Editing a minibinder against an HhH-GPD domain-containing protein

The target is an HhH-GPD domain-containing protein from Lactobacillales: MQDITLKELYQRMQEVAGPSGWWPADSKEEILLGAILVQNTNWQNAARSLENLKTATGFHPEKLAALSRTQIKELIRPSRFYENKSRAIYELVQKLSDAGFDYQGIQQEKGETLRVHLLAFHGIGPETADVLRLYVFDQVAFVADSYARRLFSQLGLGPLGTYAALAKQVNLTDFSLEEAQDFHGQIDEFGKCYLQGKNRFEESFLKDYRLLL

The starting binder is this 69-residue design: RDEEEPEAFRGYSPSALWLYRLARSQGIDITPEEFLEIWEANVPGPFRRGDISAREVDRVMRAARERAR

This is the structural model for those sequences.
């Protein structure tokens, strides 16, 4: 059993698999919409809703801002839970429109308070808020999703049943934005391979490591 | 070299390239084109993102090992 740091964990994953390619999208608007739409559903459903939104708007900010909540709701029905999601999308898009979709300006103004402001939107949970910080607002953030919690538990942190249980223990001080984004992708892809099933982690290239935070 | 994203994987889920590189790291001598043939035979439709099941991962990786022989 070998002790590793967070940065060494990331470096090992990147050595094995190269850059993860996350988040696969053509624009920040697509990422923002996808992150909200995937909540409590699968990516196939979210992708159908994204396709409807692309057909209606091309993901152009002006056209997104012109949609009513009712129009959004109809377009996103495939993603399920569309009452809360349509409210989240509508309110967030209206707020962004008031700021001219200036993601960098919003990040500079809000700084450390950005997360609290994102969580204040009805229909945006902690995981989605941290995804938006990381990929849309270009703010280094750790996404303590279920795969991250399973991985860190296997690496010695014990049971991590809630988002907050892991999120409050992790600091990405030494990570660049690009590294933080790639780390999230590495964890997701690793999880698909090795964290679906009790004994599959033991088949992985991380089986002999213990993480020291 | 190993860190470069092969042109052949453009338009596929990031999982396809990730698994290809995992296979290469395990010593499976397979080309991107051969791997994508296996991917398309075992994973529903090409798209930018997609969930892949544990069963699909097993089938793809097993087929990749068999192909390389």
């Amino acid at each position: 059993m070998q002790d590793i740091t967070l940065k060494e964990l990331y470096q090992r994953m990147q050595e094995v698999a190269g850059p993860s390619g996350w988040w696969p999208a053509d624009s920040k608007e697509e990422i923002l919409l996808g992150a909200i739409l995937v909540q409590n559903t699968n990516w196939q459903n979210a992708a159908r809703s994204l396709e409807n939104l692309k057909t209606a708007t091309g993901f152009h900010p002006e056209k997104l801002a012109a949609l009513s909540r009712t129009q959004i709701k109809e377009l996103i029905r495939p993603s399920r839970f569309y009452e809360n999601k349509s409210r989240a999308i509508y309110e967030l898009v209206q707020k962004l429109s008031d700021a001219g979709f200036d993601y960098q300006g919003i990040q500079q103004e809000k700084g450390e308070t950005l997360r609290v402001h994102l969580l204040a939107f009805h229909g945006i949970g902690p995981e989605t808020a941290d995804v938006l910080r990381l990929y849309v607002f270009d703010q280094v953030a750790f996404v303590a999703d279920s795969y991250a919690r399973r991985l860190f538990s296997q690496l010695g942190l014990g049971p991590l049943g809630t988002y907050a249980a892991l999120a409050k223990q992790v600091n990405l001080t030494d990570f660049s934005l690009e590294e933080a984004q790639d780390f999230h992708g590495q964890i997701d892809e690793f999880g698909k391979c090795y964290l679906q099933g009790k004994n599959r982690f033991e088949e992985s290239f991380l089986k002999d490591y213990r993480l020291l935070l | 070299r190993d860190e470069e994203e092969p042109e052949a994987f453009r338009g596929y889920s990031p999982s396809a390239l990730w698994l290809y590189r995992l296979a290469r790291s395990q010593g499976i001598d397979i080309t991107p084109e051969e791997f994508l043939e296996i991917w398309e035979a075992n994973v529903p439709g090409p798209f930018r993102r997609g969930d892949i099941s544990a069963r699909e991962v097993d089938r793809v990786m097993r087929a990749a090992r068999e192909r390389a022989r």

Every structure and every verdict on binding here comes from a computed prediction of the interface, not from measurement.

The first mutant combines L19M, R21I and D58S, and its predicted affinity is far lower. In the parent, L19 and R21 on helix 2 rest against target C193 and A17, while D58 on helix 4 forms a salt bridge with target R200. The mutant cannot be placed reliably on the target, and no single edit can be blamed.

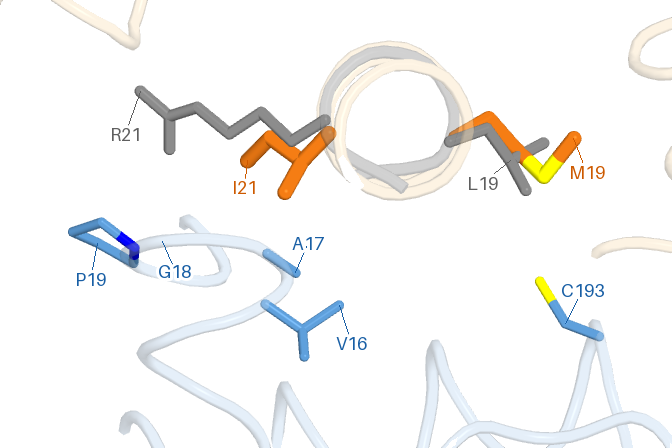
R21I and L19M overlaid on the parent's pose near target A17 and C193, with old side chains gray, new ones orange and target residues blue. These views use one predicted model apiece and draw its polar contacts as dashes; some don't hold up in repeat predictions, and the text doesn't count them.

L22F alone comes out far behind in the prediction. The parent's leucine, also on helix 2, fits against target Y194 and F205, and with phenylalanine no convincing complex emerges. An aromatic ring looks compatible with those neighbors, so the trouble is probably its size or rigid shape.

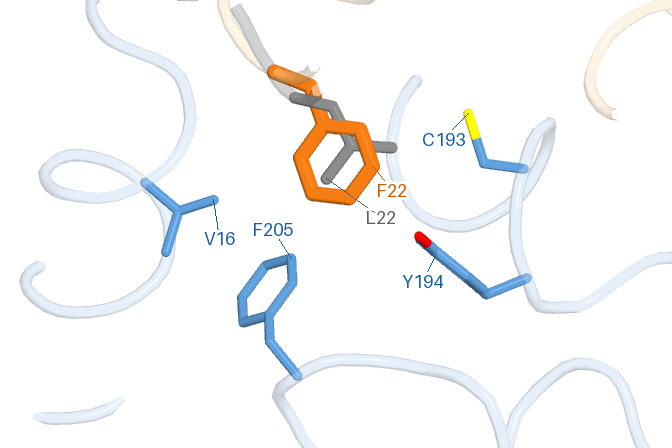
L22F beside target V16, C193, Y194 and F205.

V57F, on helix 4, leaves predicted affinity about where it was. The ring keeps valine's contact with target C193 and extends to Y194 and R200. There seems to be room here, but filling it earns nothing, and valine stays.

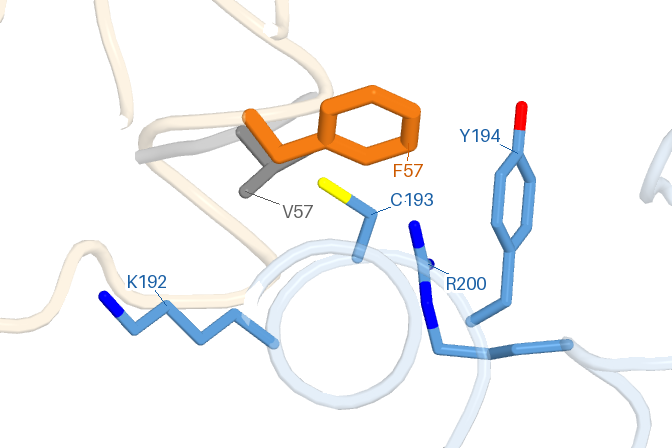
V57F with target C193, Y194 and R200.

Together, S15H, R48S and A54S are predicted to impair binding. Binder S15 hydrogen-bonds to target E189 and K192, whereas histidine keeps the E189 bond and leans on target W22. R48S removes a salt bridge from the binder's loop to target D26. The new S54 hydrogen-bonds to target Q196 and the K192 backbone, apparently without making up the difference.

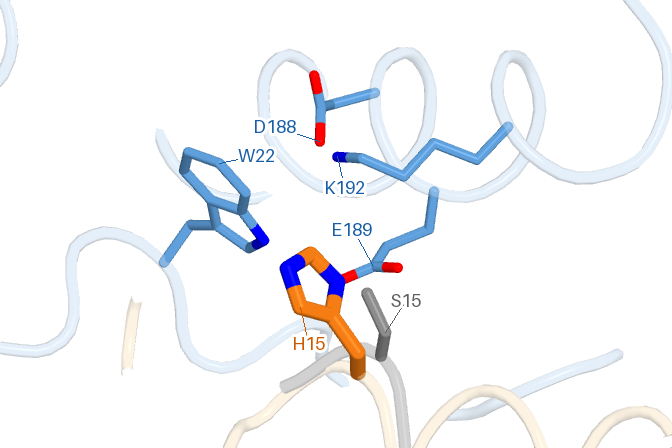
S15H among target W22, D188, E189 and K192.

The mutant carrying W18K, R48Q and R49E ranks far worse. In the parent, W18 on helix 2 nestles among target A17, E189, F190 and C193 and hydrogen-bonds to Q186; binder R48 pairs with target D26, and R49 lies against target P24 and W43. The mutant has no dependable placement. Losing the large ring and making the loop more acidic are both plausible causes.

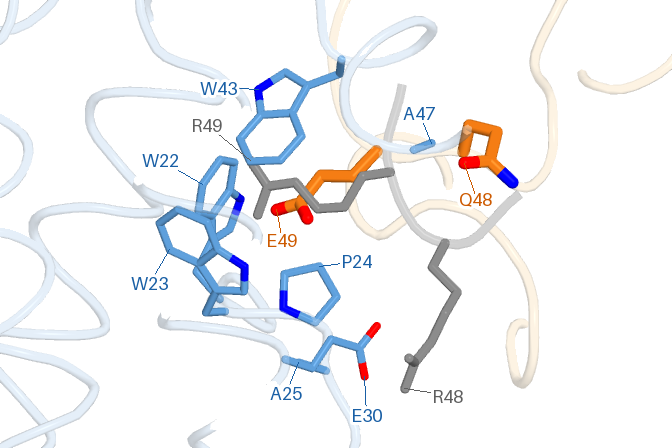
R49E and R48Q overlaid on the parent's pose near target P24, E30 and W43.

By itself, S15H is expected to reduce affinity. Histidine touches target W22 and K192 and bonds to E189, but serine's hydrogen bond to K192 is gone. Binder L19 also loses target C193, and the I52 backbone loses its bond to target Q196, as though the bigger side chain nudges the binder out of position. The starting design remains the parent.

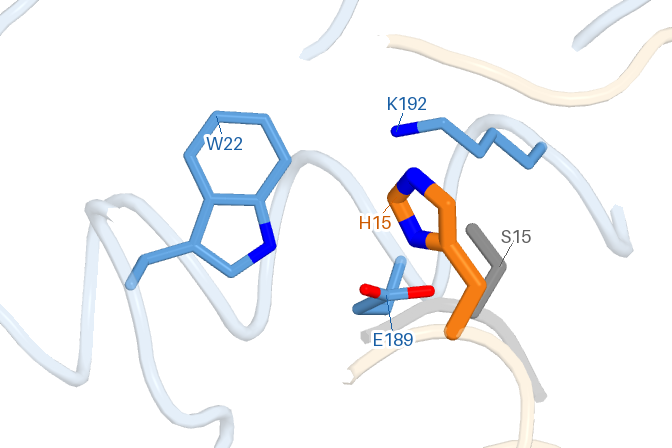
S15H with target W22, E189 and K192.

R49F comes out ahead in the prediction. Arginine lies against target P24 and W43 with no salt bridge to show for its charge. Phenylalanine keeps those contacts and adds W23, and a patch of proline and tryptophan likely prefers a neutral aromatic partner. Binder F47 also settles against target Q44 and A47, and binder R21 bonds to the backbone of target P19. This mutant becomes the parent.

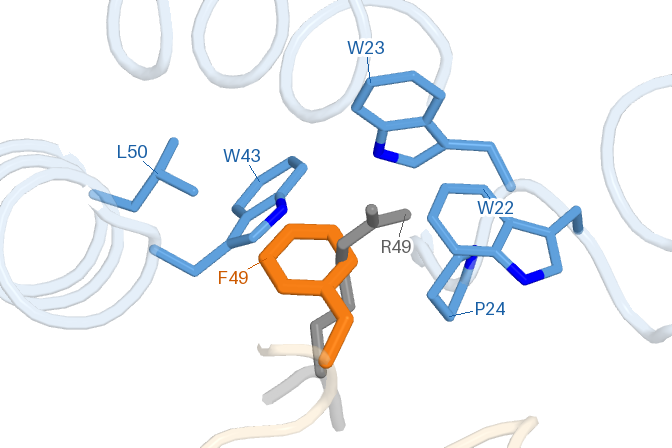
R49F among target W22, W23, P24 and W43.

With L19K, F47K and G50Y, predicted affinity is lower. Binder K19 still touches target C193 and gains a salt bridge to E189, but binder S15 loses its bond to target K192. In the loop, K47 gives up the ring's packing against target Q44 and A47, and Y50 only grazes target W43 and K192. The losses seem to outweigh the new charge pair.

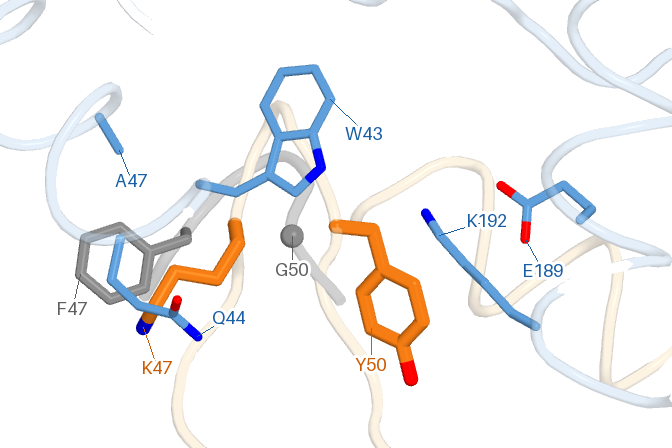
G50Y and F47K near target W43, Q44, A47 and K192.

The combination of R48D, F49L and A54P ranks worse. The parent's R48 now forms salt bridges with target D26 and E30, which aspartate cannot replace. L49 retains target W43 but lets go of W23 and P24, while P54 adds target Q196 to alanine's contact with R200. The loop's thinner coverage is the likely cost, though the edits are not separated.

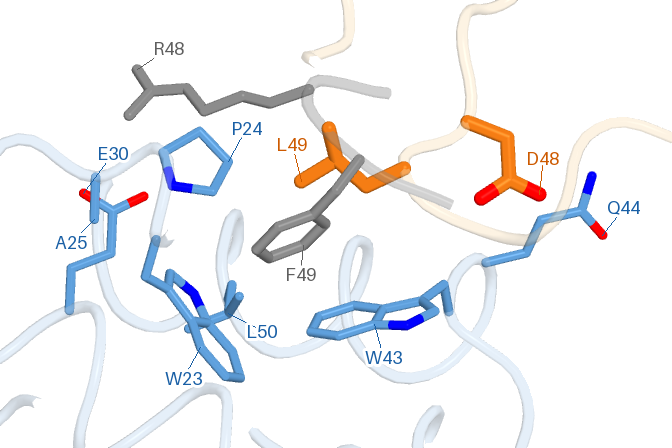
F49L and R48D near target W23, P24, E30 and W43.

P14L, R21L and D51I together are predicted to impair binding severely. In the parent, P14 sits against target W22 and P24, R21 meets target A17, G18 and the P19 backbone, and D51 touches target W43. The mutant's position is too uncertain for its contacts to explain the result.

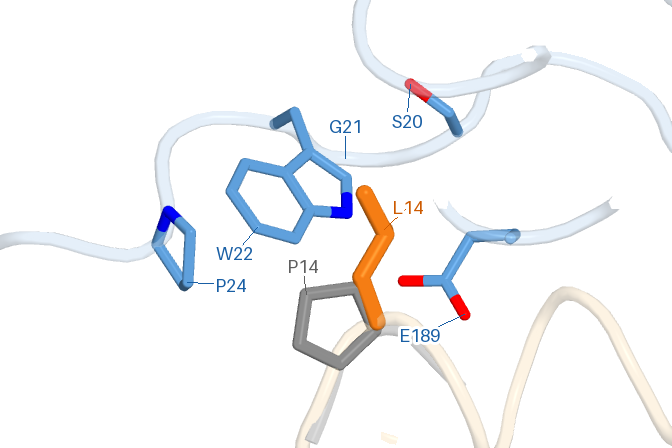
P14L overlaid on the parent's pose near target G21, W22 and P24.

The single edit R48E comes out behind in the prediction. Arginine's salt bridges to target D26 and E30 disappear, and glutamate puts a negative charge close to E30. Attraction has presumably turned to repulsion, consistent with the earlier mutants that removed this positive charge.

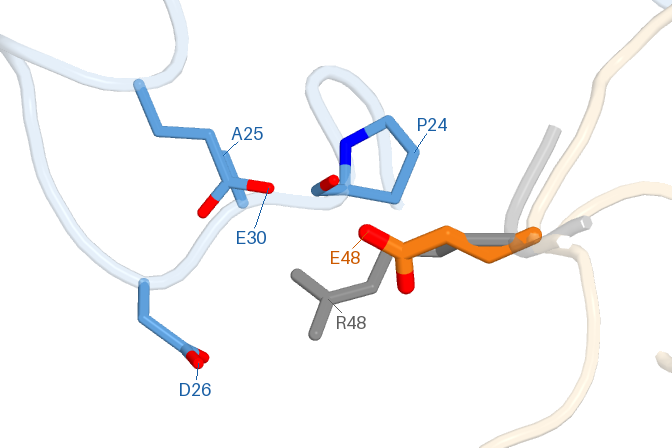
R48E beside target P24, D26 and E30.

S15H, now made in the parent carrying F49, is expected to reduce affinity sharply. Histidine again bonds to target E189 but merely touches K192, where serine makes a hydrogen bond. Across both backgrounds, the inference is that a small hydroxyl fits between these charged residues better than a ring does.

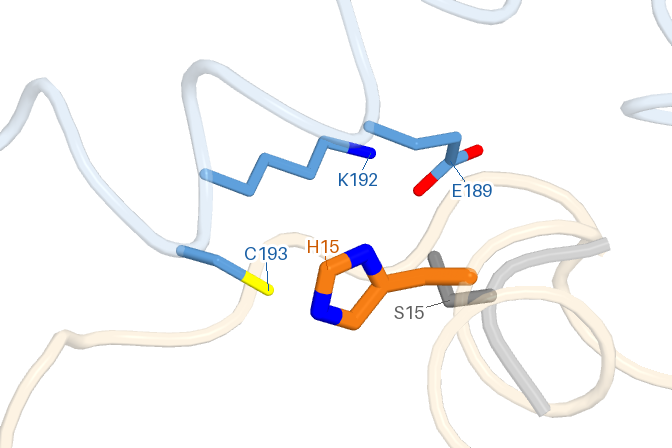
S15H with target E189, K192 and C193.

The mutant with P6R, L19I and G45N is predicted to improve binding. Binder positions 6 and 45 have no consistent target contact before or after, and I19 touches target C193 as leucine did. Binder Q26 gains a hydrogen bond to target Y194, while R21 loses target G18 and P19, and F47 loses target Q44. The Q26 bond also appears in mutants that rank worse, so the contacts do not explain the gain. All three edits pass into the new parent.

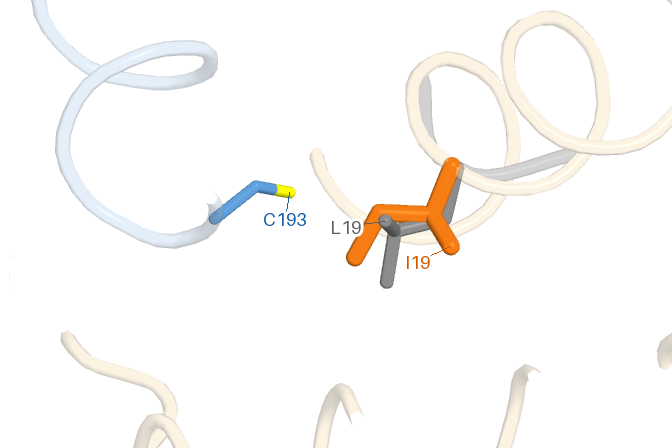
L19I beside target C193.

R21N makes little difference to predicted affinity. Asparagine still rests against target A17 and adds a hydrogen bond to its backbone, suggesting that arginine's length and charge are dispensable here. The parent is kept.

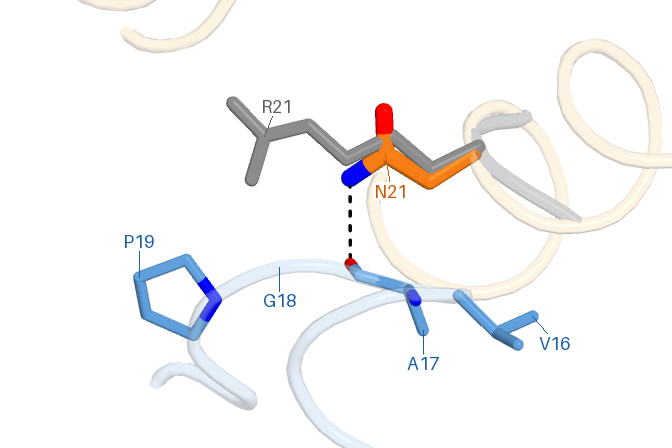
R21N alongside target V16, A17, G18 and P19.

V57I ranks level with the parent and is not adopted. The slightly larger side chain holds on to target C193 and also reaches K192. As with phenylalanine, extra hydrophobic bulk seems tolerated but unrewarded.

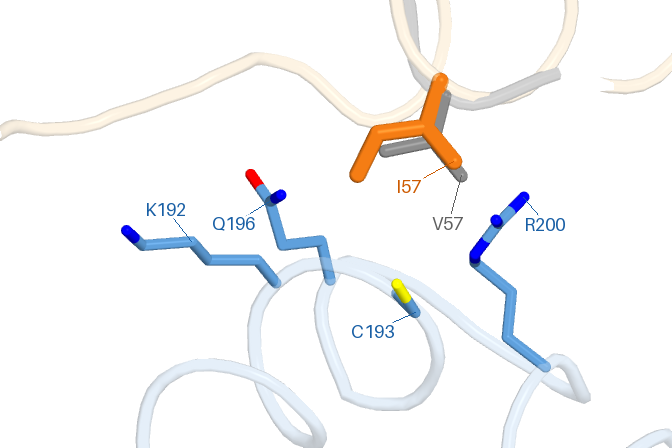
V57I with target K192, C193, Q196 and R200.

For R21K, the prediction is essentially unchanged. Lysine preserves both the positive charge and the contact with target A17, so the interface has little to respond to. Arginine stays.

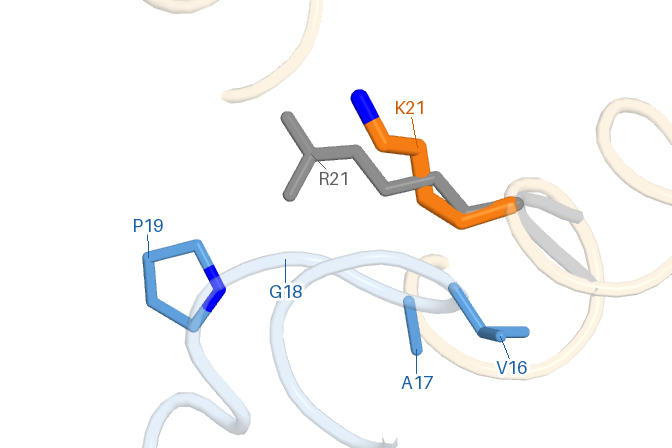
R21K alongside target V16, A17, G18 and P19.

G50T comes out about even in the prediction. This loop residue hydrogen-bonds to target K192 through its backbone, which threonine can do as well as glycine. Binder D51 regains contact with target W43 without evident benefit, and the edit is not carried forward.

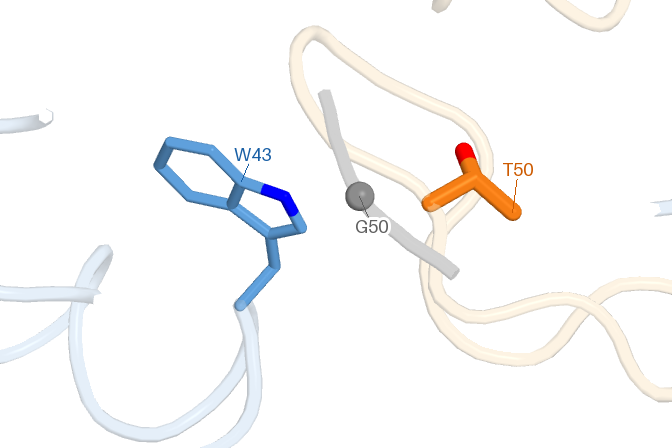
G50T near target W43.

Combining R21K, L22Y and A54N gives a far lower predicted affinity. Y22 keeps target Y194 but trades F205 for C193 and a hydrogen bond to E203. N54 hydrogen-bonds to target Q196 and R200, where alanine simply touched R200. Along helix 2, the bonds from W18 to target Q186 and from Q26 to target Y194 vanish, as does I19's contact with target C193. K21 stays on target A17 and was neutral alone, so suspicion falls on the other two edits, particularly L22Y given the result with L22F.

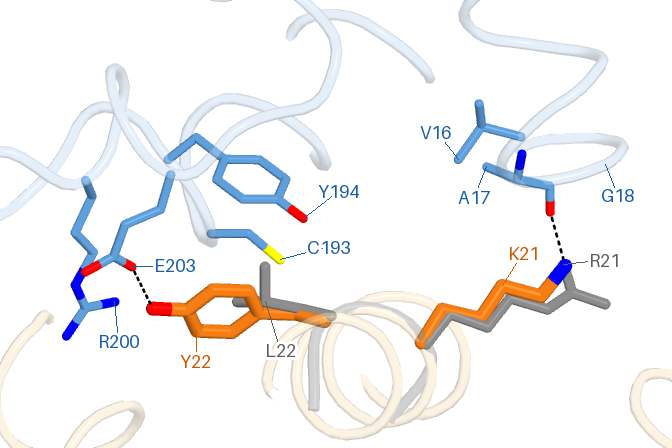
L22Y and R21K, with the parent overlaid on the mutant's pose, near target A17, C193, Y194 and E203.

The best design overall carries P6R, L19I, G45N and R49F, ranks better than the start and has a confidently predicted interface: RDEEEREAFRGYSPSALWIYRLARSQGIDITPEEFLEIWEANVPNPFRFGDISAREVDRVMRAARERAR

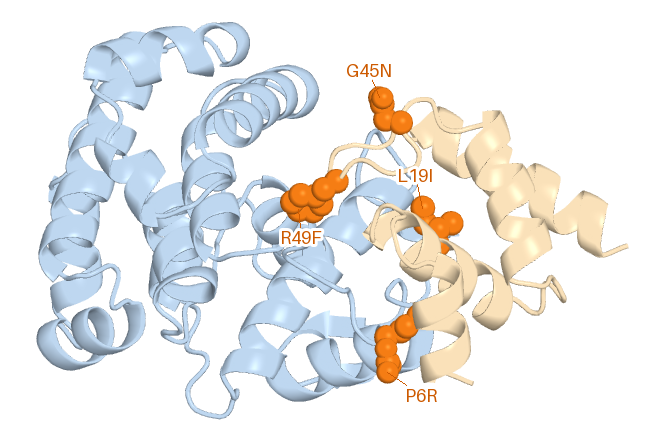
The whole final complex, with the target pale blue, the binder pale orange and side chains that differ from the start as orange spheres.

Against this target, the predictions favor a binder whose helix 2 presents closely fitted side chains. P14 lies against target W22 and P24, and W18 spans the surface around target A17, F190 and C193, though neither is edited alone. Position 15 does better with a small serine that bonds to both target E189 and K192. Position 19 offers an aliphatic side chain to target C193, and position 22 favors leucine against target Y194 and F205.

In the binder's loop, the clearest predicted gain is phenylalanine at 49, covering target W22, W23, P24 and W43. Arginine is favored at 48, near acidic target D26 and E30, although those salt bridges are not among the final model's steady contacts. The backbones of binder G50 and I52 bond to target K192 and Q196, and helix 4 adds a hydrophobic residue at 57 against target C193 and D58 opposite target R200.

Binder positions 21, 50 and 57 accept the single edits tried without predicted benefit, so more contact is not in itself an improvement. The predictions argue against histidine at 15, an aromatic ring at 22 and a negative charge at 48.